The target is a bacterial peptidyl-prolyl cis-trans isomerase.

Target sequence: MVSFSCQFIGTLMYRNYRFFVFLSLLFFQNLALADQTDTPLTGKEYLKQNAEREGVIVTRSGLQYEILQSGDGATPRRRDRVVAHYRGTFIDGKEFDSSFKRNKPLEFRTDQVIKGWGEALMLMKEGDKWRLHIPYKLGYGKDGYGPIPPKSVLIFEVELLEVKR

Starting nanobody, numbered sequentially along the chain: EVQLVESGGGLVQPGGSLRLSCAASGGTISSYMIGWFRQAPGKEREFVAAIGGPPMKPAYADSVKGRFTISADNSKNTAYLQMNSLKPEDTAVYYCAKGDYYDYEDWGQGTLVTVSS

All structures and outcomes here were computed, and none was confirmed by experiment.

## Candidate 1: Gly53→Pro/Lys57→Leu

Gly53→Pro/Lys57→Leu, both in the binder's CDR2 loop, was predicted to strengthen binding. Lys57 had hydrogen-bonded to the backbone of target Asp111. Leucine gave that up, kept the backbone bond to Gln112, and extended its contacts to Ile114 and Tyr140, which suit a nonpolar side chain. Pro53, like the glycine, only grazed the target, but may have stiffened the loop. Neither edit could be credited alone, and the pair became the parent.

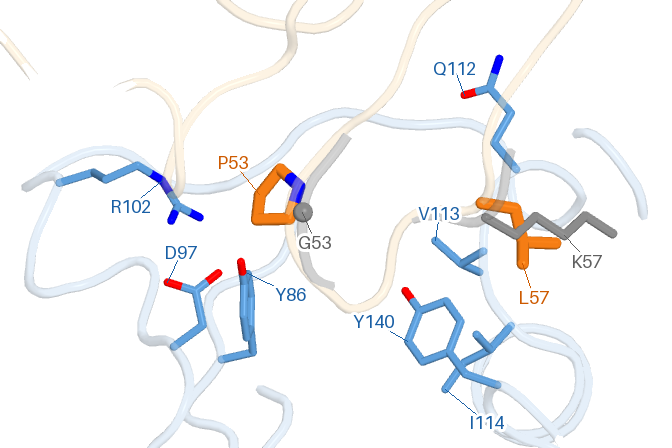
Gly53→Pro/Lys57→Leu near target Tyr86, Gln112, Ile114 and Tyr140, with old side chains gray, new ones orange and target residues blue. Only one of the repeated predictions is pictured each time, with dashes for its possible hydrogen bonds; the text goes by what most predictions agree on, which may be fewer bonds.

## Candidate 2: Pro53→Val/Pro54→Tyr

With Pro53→Val/Pro54→Tyr, predicted affinity decreased. Val53 reached target Arg102 and Leu106, while Tyr54 kept the proline's contacts around Phe96, Tyr140 and Tyr145 and added a backbone hydrogen bond to Asp97. However, binder Gly52 lost its backbone bond to target Tyr145. Removing two prolines may have loosened the loop, and the parent was retained.

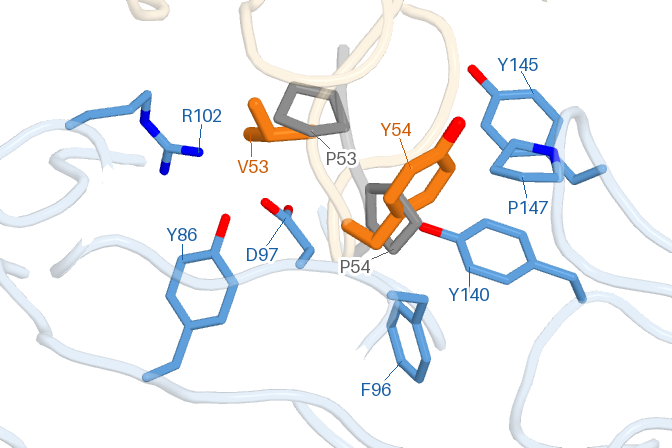
Pro53→Val/Pro54→Tyr beside target Phe96, Asp97, Arg102 and Tyr145.

## Candidate 3: Ser31→Gly

The CDR1 edit Ser31→Gly came out ahead in the prediction. Serine had rested against target Arg102 and made a backbone hydrogen bond to it, whereas glycine hardly reached it. Meanwhile binder Pro53 and Pro55 both gained contact with target Leu106, although a few contacts elsewhere lapsed. Removing the side chain may have let CDR2 settle more favorably. Gly31 was carried forward.

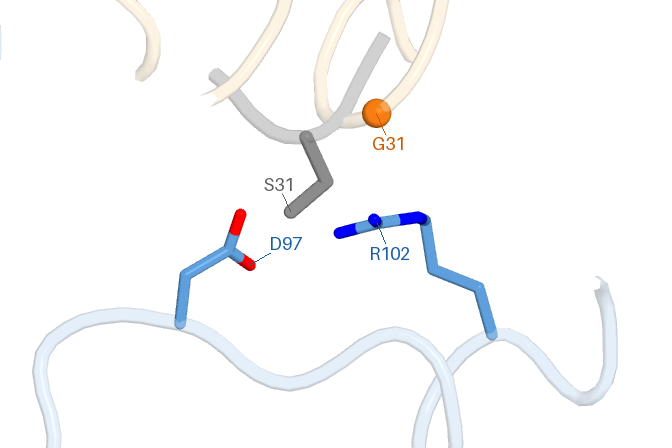
Ser31→Gly near target Asp97 and Arg102.

## Candidate 4: Gly31→Tyr/Tyr102→Leu

The modelled interface deteriorated with Gly31→Tyr/Tyr102→Leu. Tyr31 lay against target Lys101 and Arg102 and restored the backbone bond to Arg102, but binder Pro53 left target Leu106. In CDR3, Tyr102 had contacted target Arg81 and hydrogen-bonded to Arg109; leucine, with no polar group, only brushed Arg81. Either edit could have been responsible, and neither was kept.

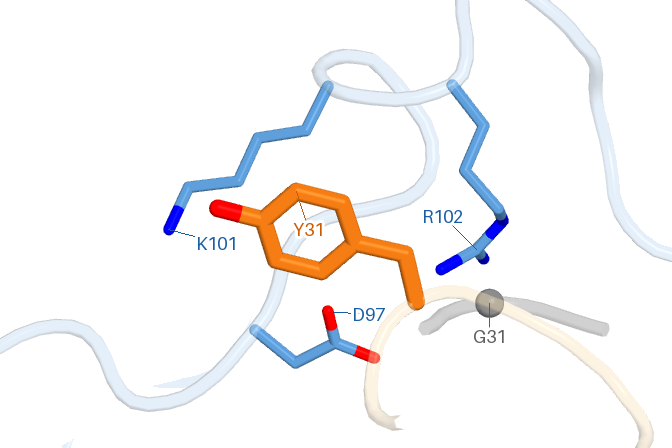
Gly31→Tyr beside target Asp97, Lys101 and Arg102.

## Candidate 5: Pro53→Trp

Pro53→Trp was predicted to weaken binding greatly. Tryptophan traded the proline's contact with target Leu106 for contacts with Pro147 and Asp97, including a hydrogen bond to the latter. Binder Pro55 also lost its packing against target Ile114. The large ring probably disturbed the seating of the loop, so Pro53 stayed.

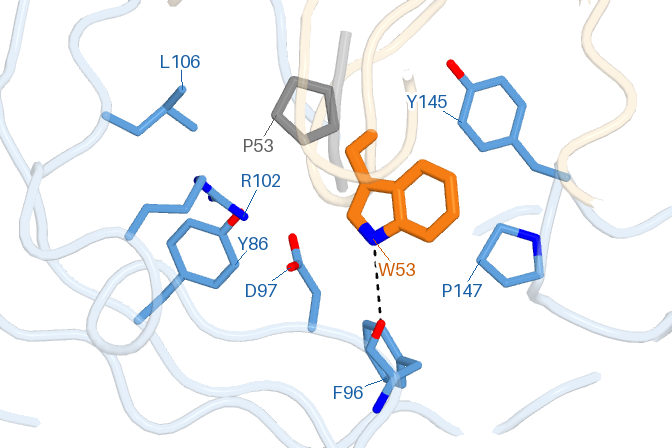
Pro53→Trp among target Asp97, Leu106 and Pro147.

## Candidate 6: Gly52→Ser/Leu57→Ile

Gly52→Ser/Leu57→Ile fell far behind in the prediction, and the binder adopted a different pose. Ser52 kept the backbone bond to target Tyr145 and added a hydrogen bond to Tyr140. Ile57 abandoned target residues 112–114 for Phe96, Tyr145, Pro147 and Ile148, a patch that binder Pro54 had occupied. Adding a side chain at 52 or branching near the backbone at 57 may have been incompatible with the original fit. Both edits were dropped.

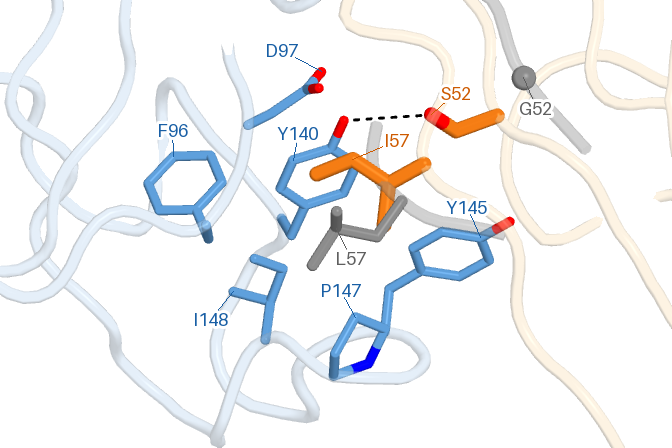
Gly52→Ser/Leu57→Ile, with the old binder laid onto the new pose, near target Phe96, Tyr140, Tyr145 and Ile148.

## Candidate 7: Ser30→Gly/Tyr101→Gly

Predicted affinity decreased with Ser30→Gly/Tyr101→Gly. Binder position 30 made only glancing contact with target Arg102 before and after. Tyr101, in CDR3, had covered target Arg81, Glu107, Phe108 and Gln112 and hydrogen-bonded to Gln112, and glycine lost nearly all of this. New contacts from its neighbors did not compensate. The missing ring was the likelier cause, though it was not tested alone, and the parent stood.

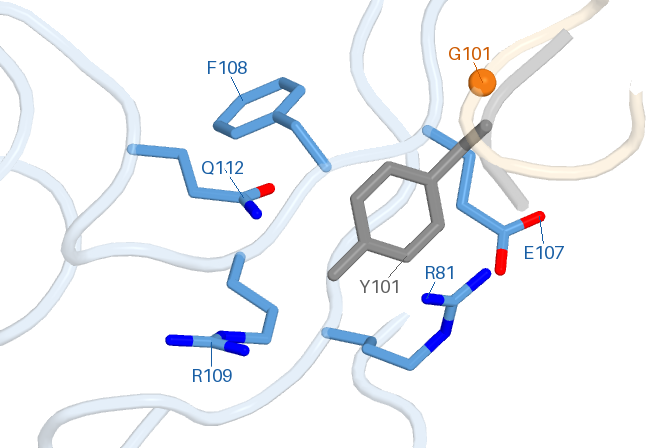
Tyr101→Gly opposite target Arg81, Glu107, Phe108 and Gln112.

## Candidate 8: Pro55→Leu

Pro55→Leu was predicted to weaken binding. Pro55 had sat in a hydrophobic pocket formed by target Tyr86, Leu106, Val113, Ile114, Trp117 and Phe156. Leucine touched most of the same walls and kept the backbone bond to Ile114, but lost the one to Tyr140. Binder Pro54 switched its backbone bond from target Tyr86 to Tyr140, and Gly52 lost its bond to Tyr145. This suggested that proline positioned the surrounding backbone as well as filling the pocket, and it was retained.

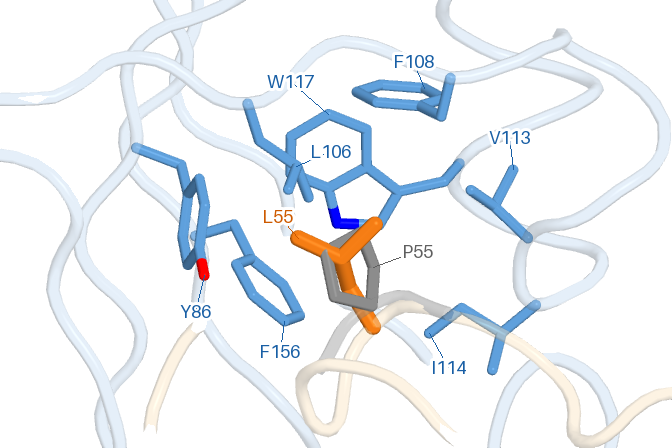
Pro55→Leu among target Tyr86, Val113, Trp117 and Phe156.

## Candidate 9: Gly31→Ala

Gly31→Ala came out behind in the prediction. The added methyl group turned a faint contact with target Arg102 into a firm one, while binder Pro53 again lost target Leu106. Even a small side chain here seemed to shift the neighboring loop, so glycine remained.

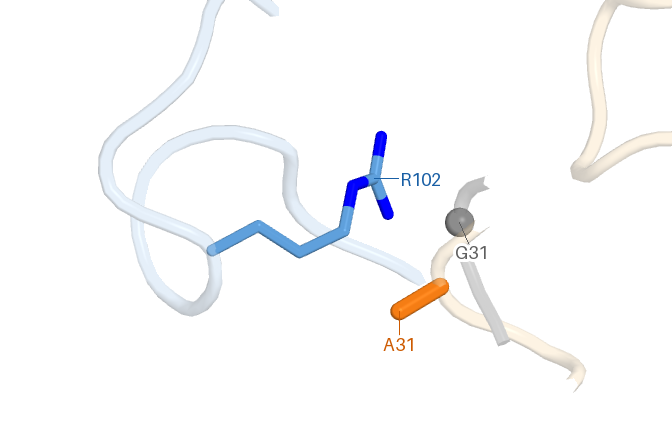
Gly31→Ala next to target Arg102.

## Candidate 10: Met56→Leu/Tyr102→Asp

The modelled interface improved with Met56→Leu/Tyr102→Asp. Leu56 kept methionine's contacts with target Leu106 and Phe108 and its backbone bond to Tyr140, and also reached Gln112. Asp102 gave up the tyrosine's interactions with target Arg81 and Arg109 and found no lasting partner. Leucine suits this largely nonpolar surface, and a negative charge might suit the arginines at a distance, but the contacts did not establish which edit helped. This candidate became the parent.

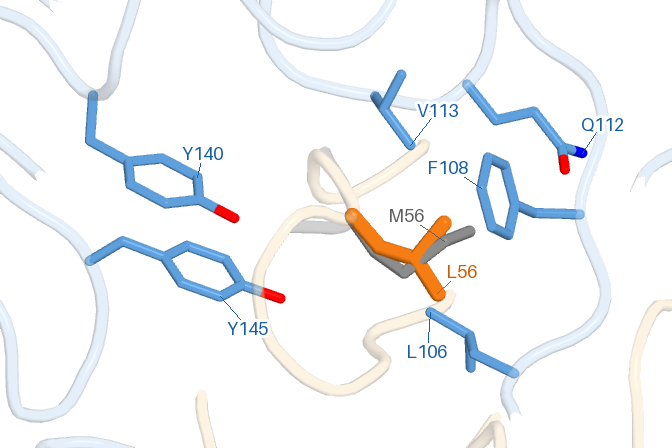
Met56→Leu beside target Leu106, Phe108, Gln112 and Tyr140.

## Candidate 11: Gly31→Ser

Restoring the original residue with Gly31→Ser sharply decreased predicted affinity. In the new parent, the Gly31 backbone hydrogen-bonded to target Lys104. Serine lost that bond and only skimmed Arg102. Binder Tyr32 also lost contact with Lys104, Pro53 with Leu106, and Leu56 with Gln112. Glycine's small size or backbone freedom apparently helped both loops fit, and it was kept.

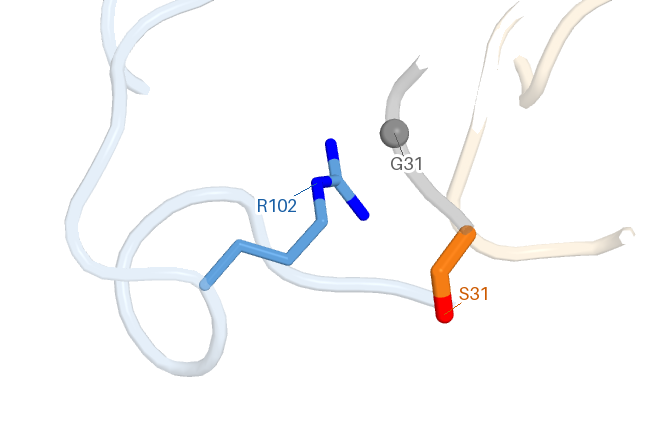
Gly31→Ser near target Arg102.

## Candidate 12: Ser30→Asp/Pro55→Leu

Ser30→Asp/Pro55→Leu was predicted to weaken binding. Unlike the loosely placed serine, Asp30 formed a salt bridge with target Arg102, but it also approached the like-charged Asp97. Leu55 lost the proline's contact with target Phe156 and its backbone bond to Ile114, and the bonds from binder Gly52 to Tyr145 and Pro54 to Tyr86 broke again. Leu55 had already fared poorly alone, leaving the aspartate's effect uncertain. The parent was unchanged.

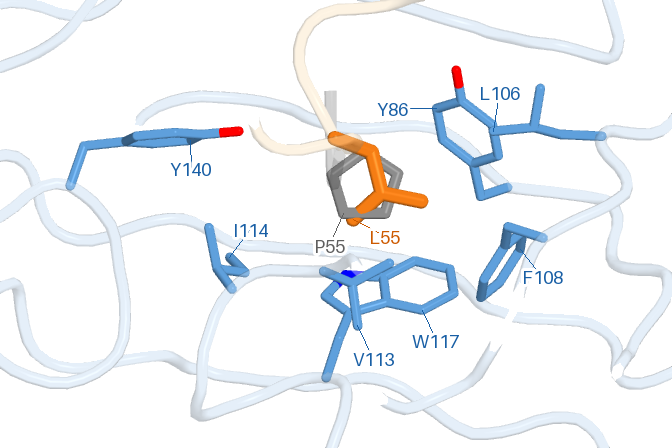
Pro55→Leu among target Tyr86, Phe108, Val113 and Trp117.

## Candidate 13: Pro55→Ile

With Pro55→Ile, the modelled interface deteriorated. Isoleucine reached target Leu106, Trp117 and Phe156 and held the backbone bond to Ile114, but lost Tyr86, Val113 and the bond to Tyr140. Binder Gly52 and Pro54 lost the same hydrogen bonds as with leucine. Hydrophobicity alone appeared unable to replace the proline ring, and the edit was discarded.

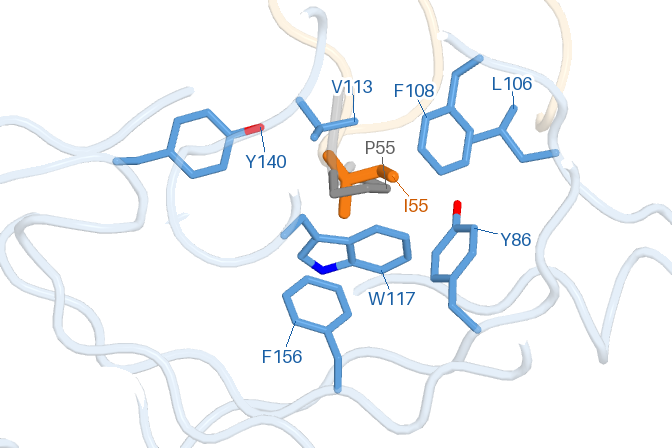
Pro55→Ile among target Tyr86, Leu106, Trp117 and Phe156.

## Candidate 14: Gly31→Thr/Leu57→Pro

Gly31→Thr/Leu57→Pro came out far behind in the prediction. Thr31 exchanged the backbone bond to target Lys104 for one to Arg102, and binder Pro53 once more left Leu106. Pro57 retained only Val113 among the leucine's target partners. It also lost the backbone bond to Gln112, consistent with proline having no amide hydrogen to donate. Both edits plausibly contributed, and neither was carried forward.

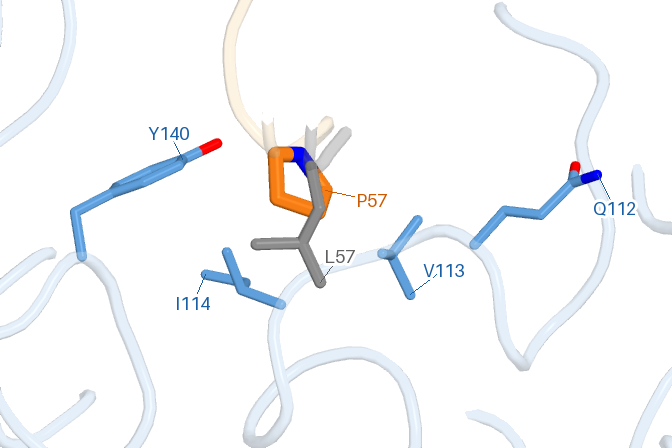
Leu57→Pro beside target Gln112, Val113, Ile114 and Tyr140.

## Candidate 15: Tyr32→Phe/Pro55→Phe

Predicted affinity dropped steeply with Tyr32→Phe/Pro55→Phe. Phe32 lay against target Lys104 as tyrosine had, although binder Gly31 lost its bond there. Phe55 contacted much of the pocket, adding target Leu106 and Phe108, yet lost the backbone bond to Tyr140. The Gly52 bond to Tyr145 and the Pro54 bond to Tyr86 also disappeared. That familiar pattern pointed toward position 55 without clearing Phe32, and the parent stood.

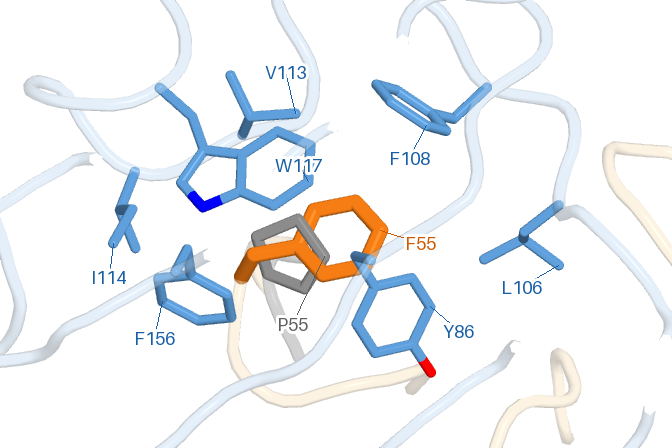
Pro55→Phe among target Tyr86, Leu106, Phe108 and Trp117.

## Candidate 16: Ser30→Arg/Leu56→Tyr

Ser30→Arg/Leu56→Tyr was predicted to weaken binding. Arg30 gained a salt bridge with target Asp97 but lay against the similarly positive Arg102. Tyr56 preserved the leucine's contacts and added a hydrogen bond to the backbone of target Glu107, while binder Pro55 gained Leu106 and lost Phe156. Repulsion or crowding may have outweighed the new bonds, but the contacts gave no clear answer. Both edits were set aside.

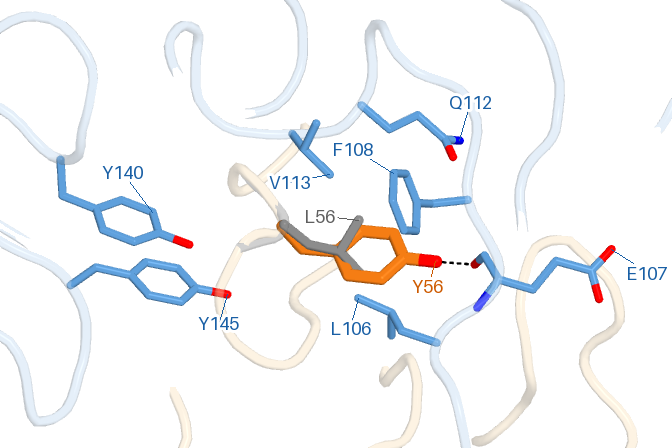
Leu56→Tyr beside target Leu106, Glu107, Phe108 and Gln112.

## Candidate 17: Tyr32→Asn/Asp100→Thr

The modelled interface deteriorated with Tyr32→Asn/Asp100→Thr. In the parent, the Tyr32 ring rested against target Lys104, and Asp100 in CDR3 formed a salt bridge with it. Asn32 made no persistent contact, neutral Thr100 scarcely reached the lysine, and binder Gly31 lost its bond too. Releasing Lys104 was the probable cost, though the edits' shares were unknown. The parent was kept.

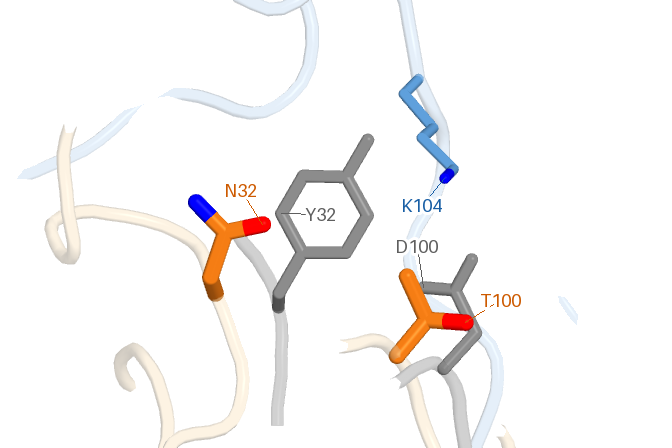
Tyr32→Asn/Asp100→Thr around target Lys104.

## Candidate 18: Leu56→Met/Leu57→Lys

Leu56→Met/Leu57→Lys, which restored two starting residues, left predicted affinity about the same. Met56 reproduced the leucine's contacts. Lys57 gave up target Ile114 and Tyr140 but regained the hydrogen bond to the Asp111 backbone, and it kept the backbone bond to Gln112. Unless the edits offset each other, the leucines mattered little here, hinting that Pro53 and Asp102 contributed to the earlier gains. The parent was retained.

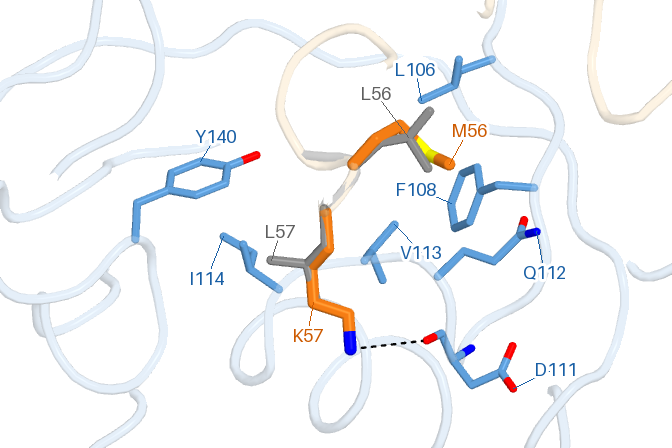
Leu56→Met/Leu57→Lys along target Phe108, Asp111, Gln112 and Tyr140.

## The resulting design

Candidate 10 was the best overall, carrying Ser31→Gly/Gly53→Pro/Met56→Leu/Lys57→Leu/Tyr102→Asp. It came out far ahead of the starting nanobody in the prediction, with a confidently modelled interface.

Final sequence: EVQLVESGGGLVQPGGSLRLSCAASGGTISGYMIGWFRQAPGKEREFVAAIGPPPLLPAYADSVKGRFTISADNSKNTAYLQMNSLKPEDTAVYYCAKGDYDDYEDWGQGTLVTVSS

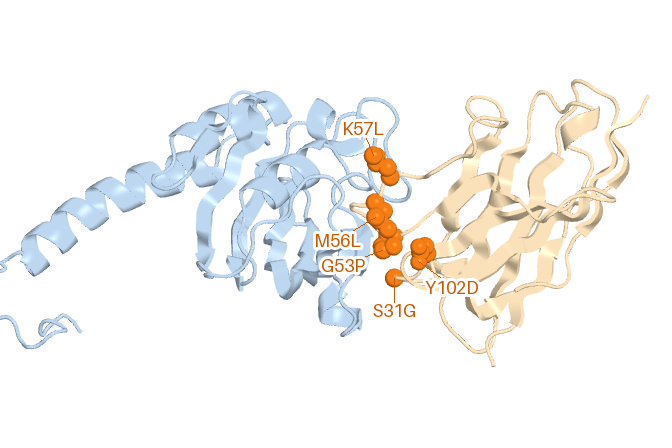
The whole final complex, with the target pale blue, the binder pale orange and side chains that differ from the start shown as orange spheres.

## What this target wants

The predictions favored a compact, proline-rich CDR2 in the target's hydrophobic pocket. Binder Pro55 belonged among target Tyr86, Val113, Ile114, Trp117 and Phe156, with Pro54 against Phe96, Tyr140, Tyr145 and Ile148, Pro53 beside Leu106, and Gly52 bonded to Tyr145. Binder positions 56 and 57 were more tolerant, accepting Leu/Leu or Met/Lys, both of which preserved backbone bonds to target Tyr140 and Gln112.

Around this core, the predictions favored glycine at binder position 31, with Tyr32 and the acidic Asp100 helping to hold target Lys104. The Tyr101 ring covered the strand around target Glu107 and Phe108, while position 102 needed no direct contact.

The predictions argued against any tested side chain at 31, tryptophan at 53, and larger hydrophobic residues at 55. Candidates with Ser52/Ile57 or Pro57 also fared very poorly, although those came from paired edits. Extra hydrogen bonds and salt bridges repeatedly failed to raise predicted affinity when they came with a disturbed CDR2 fit.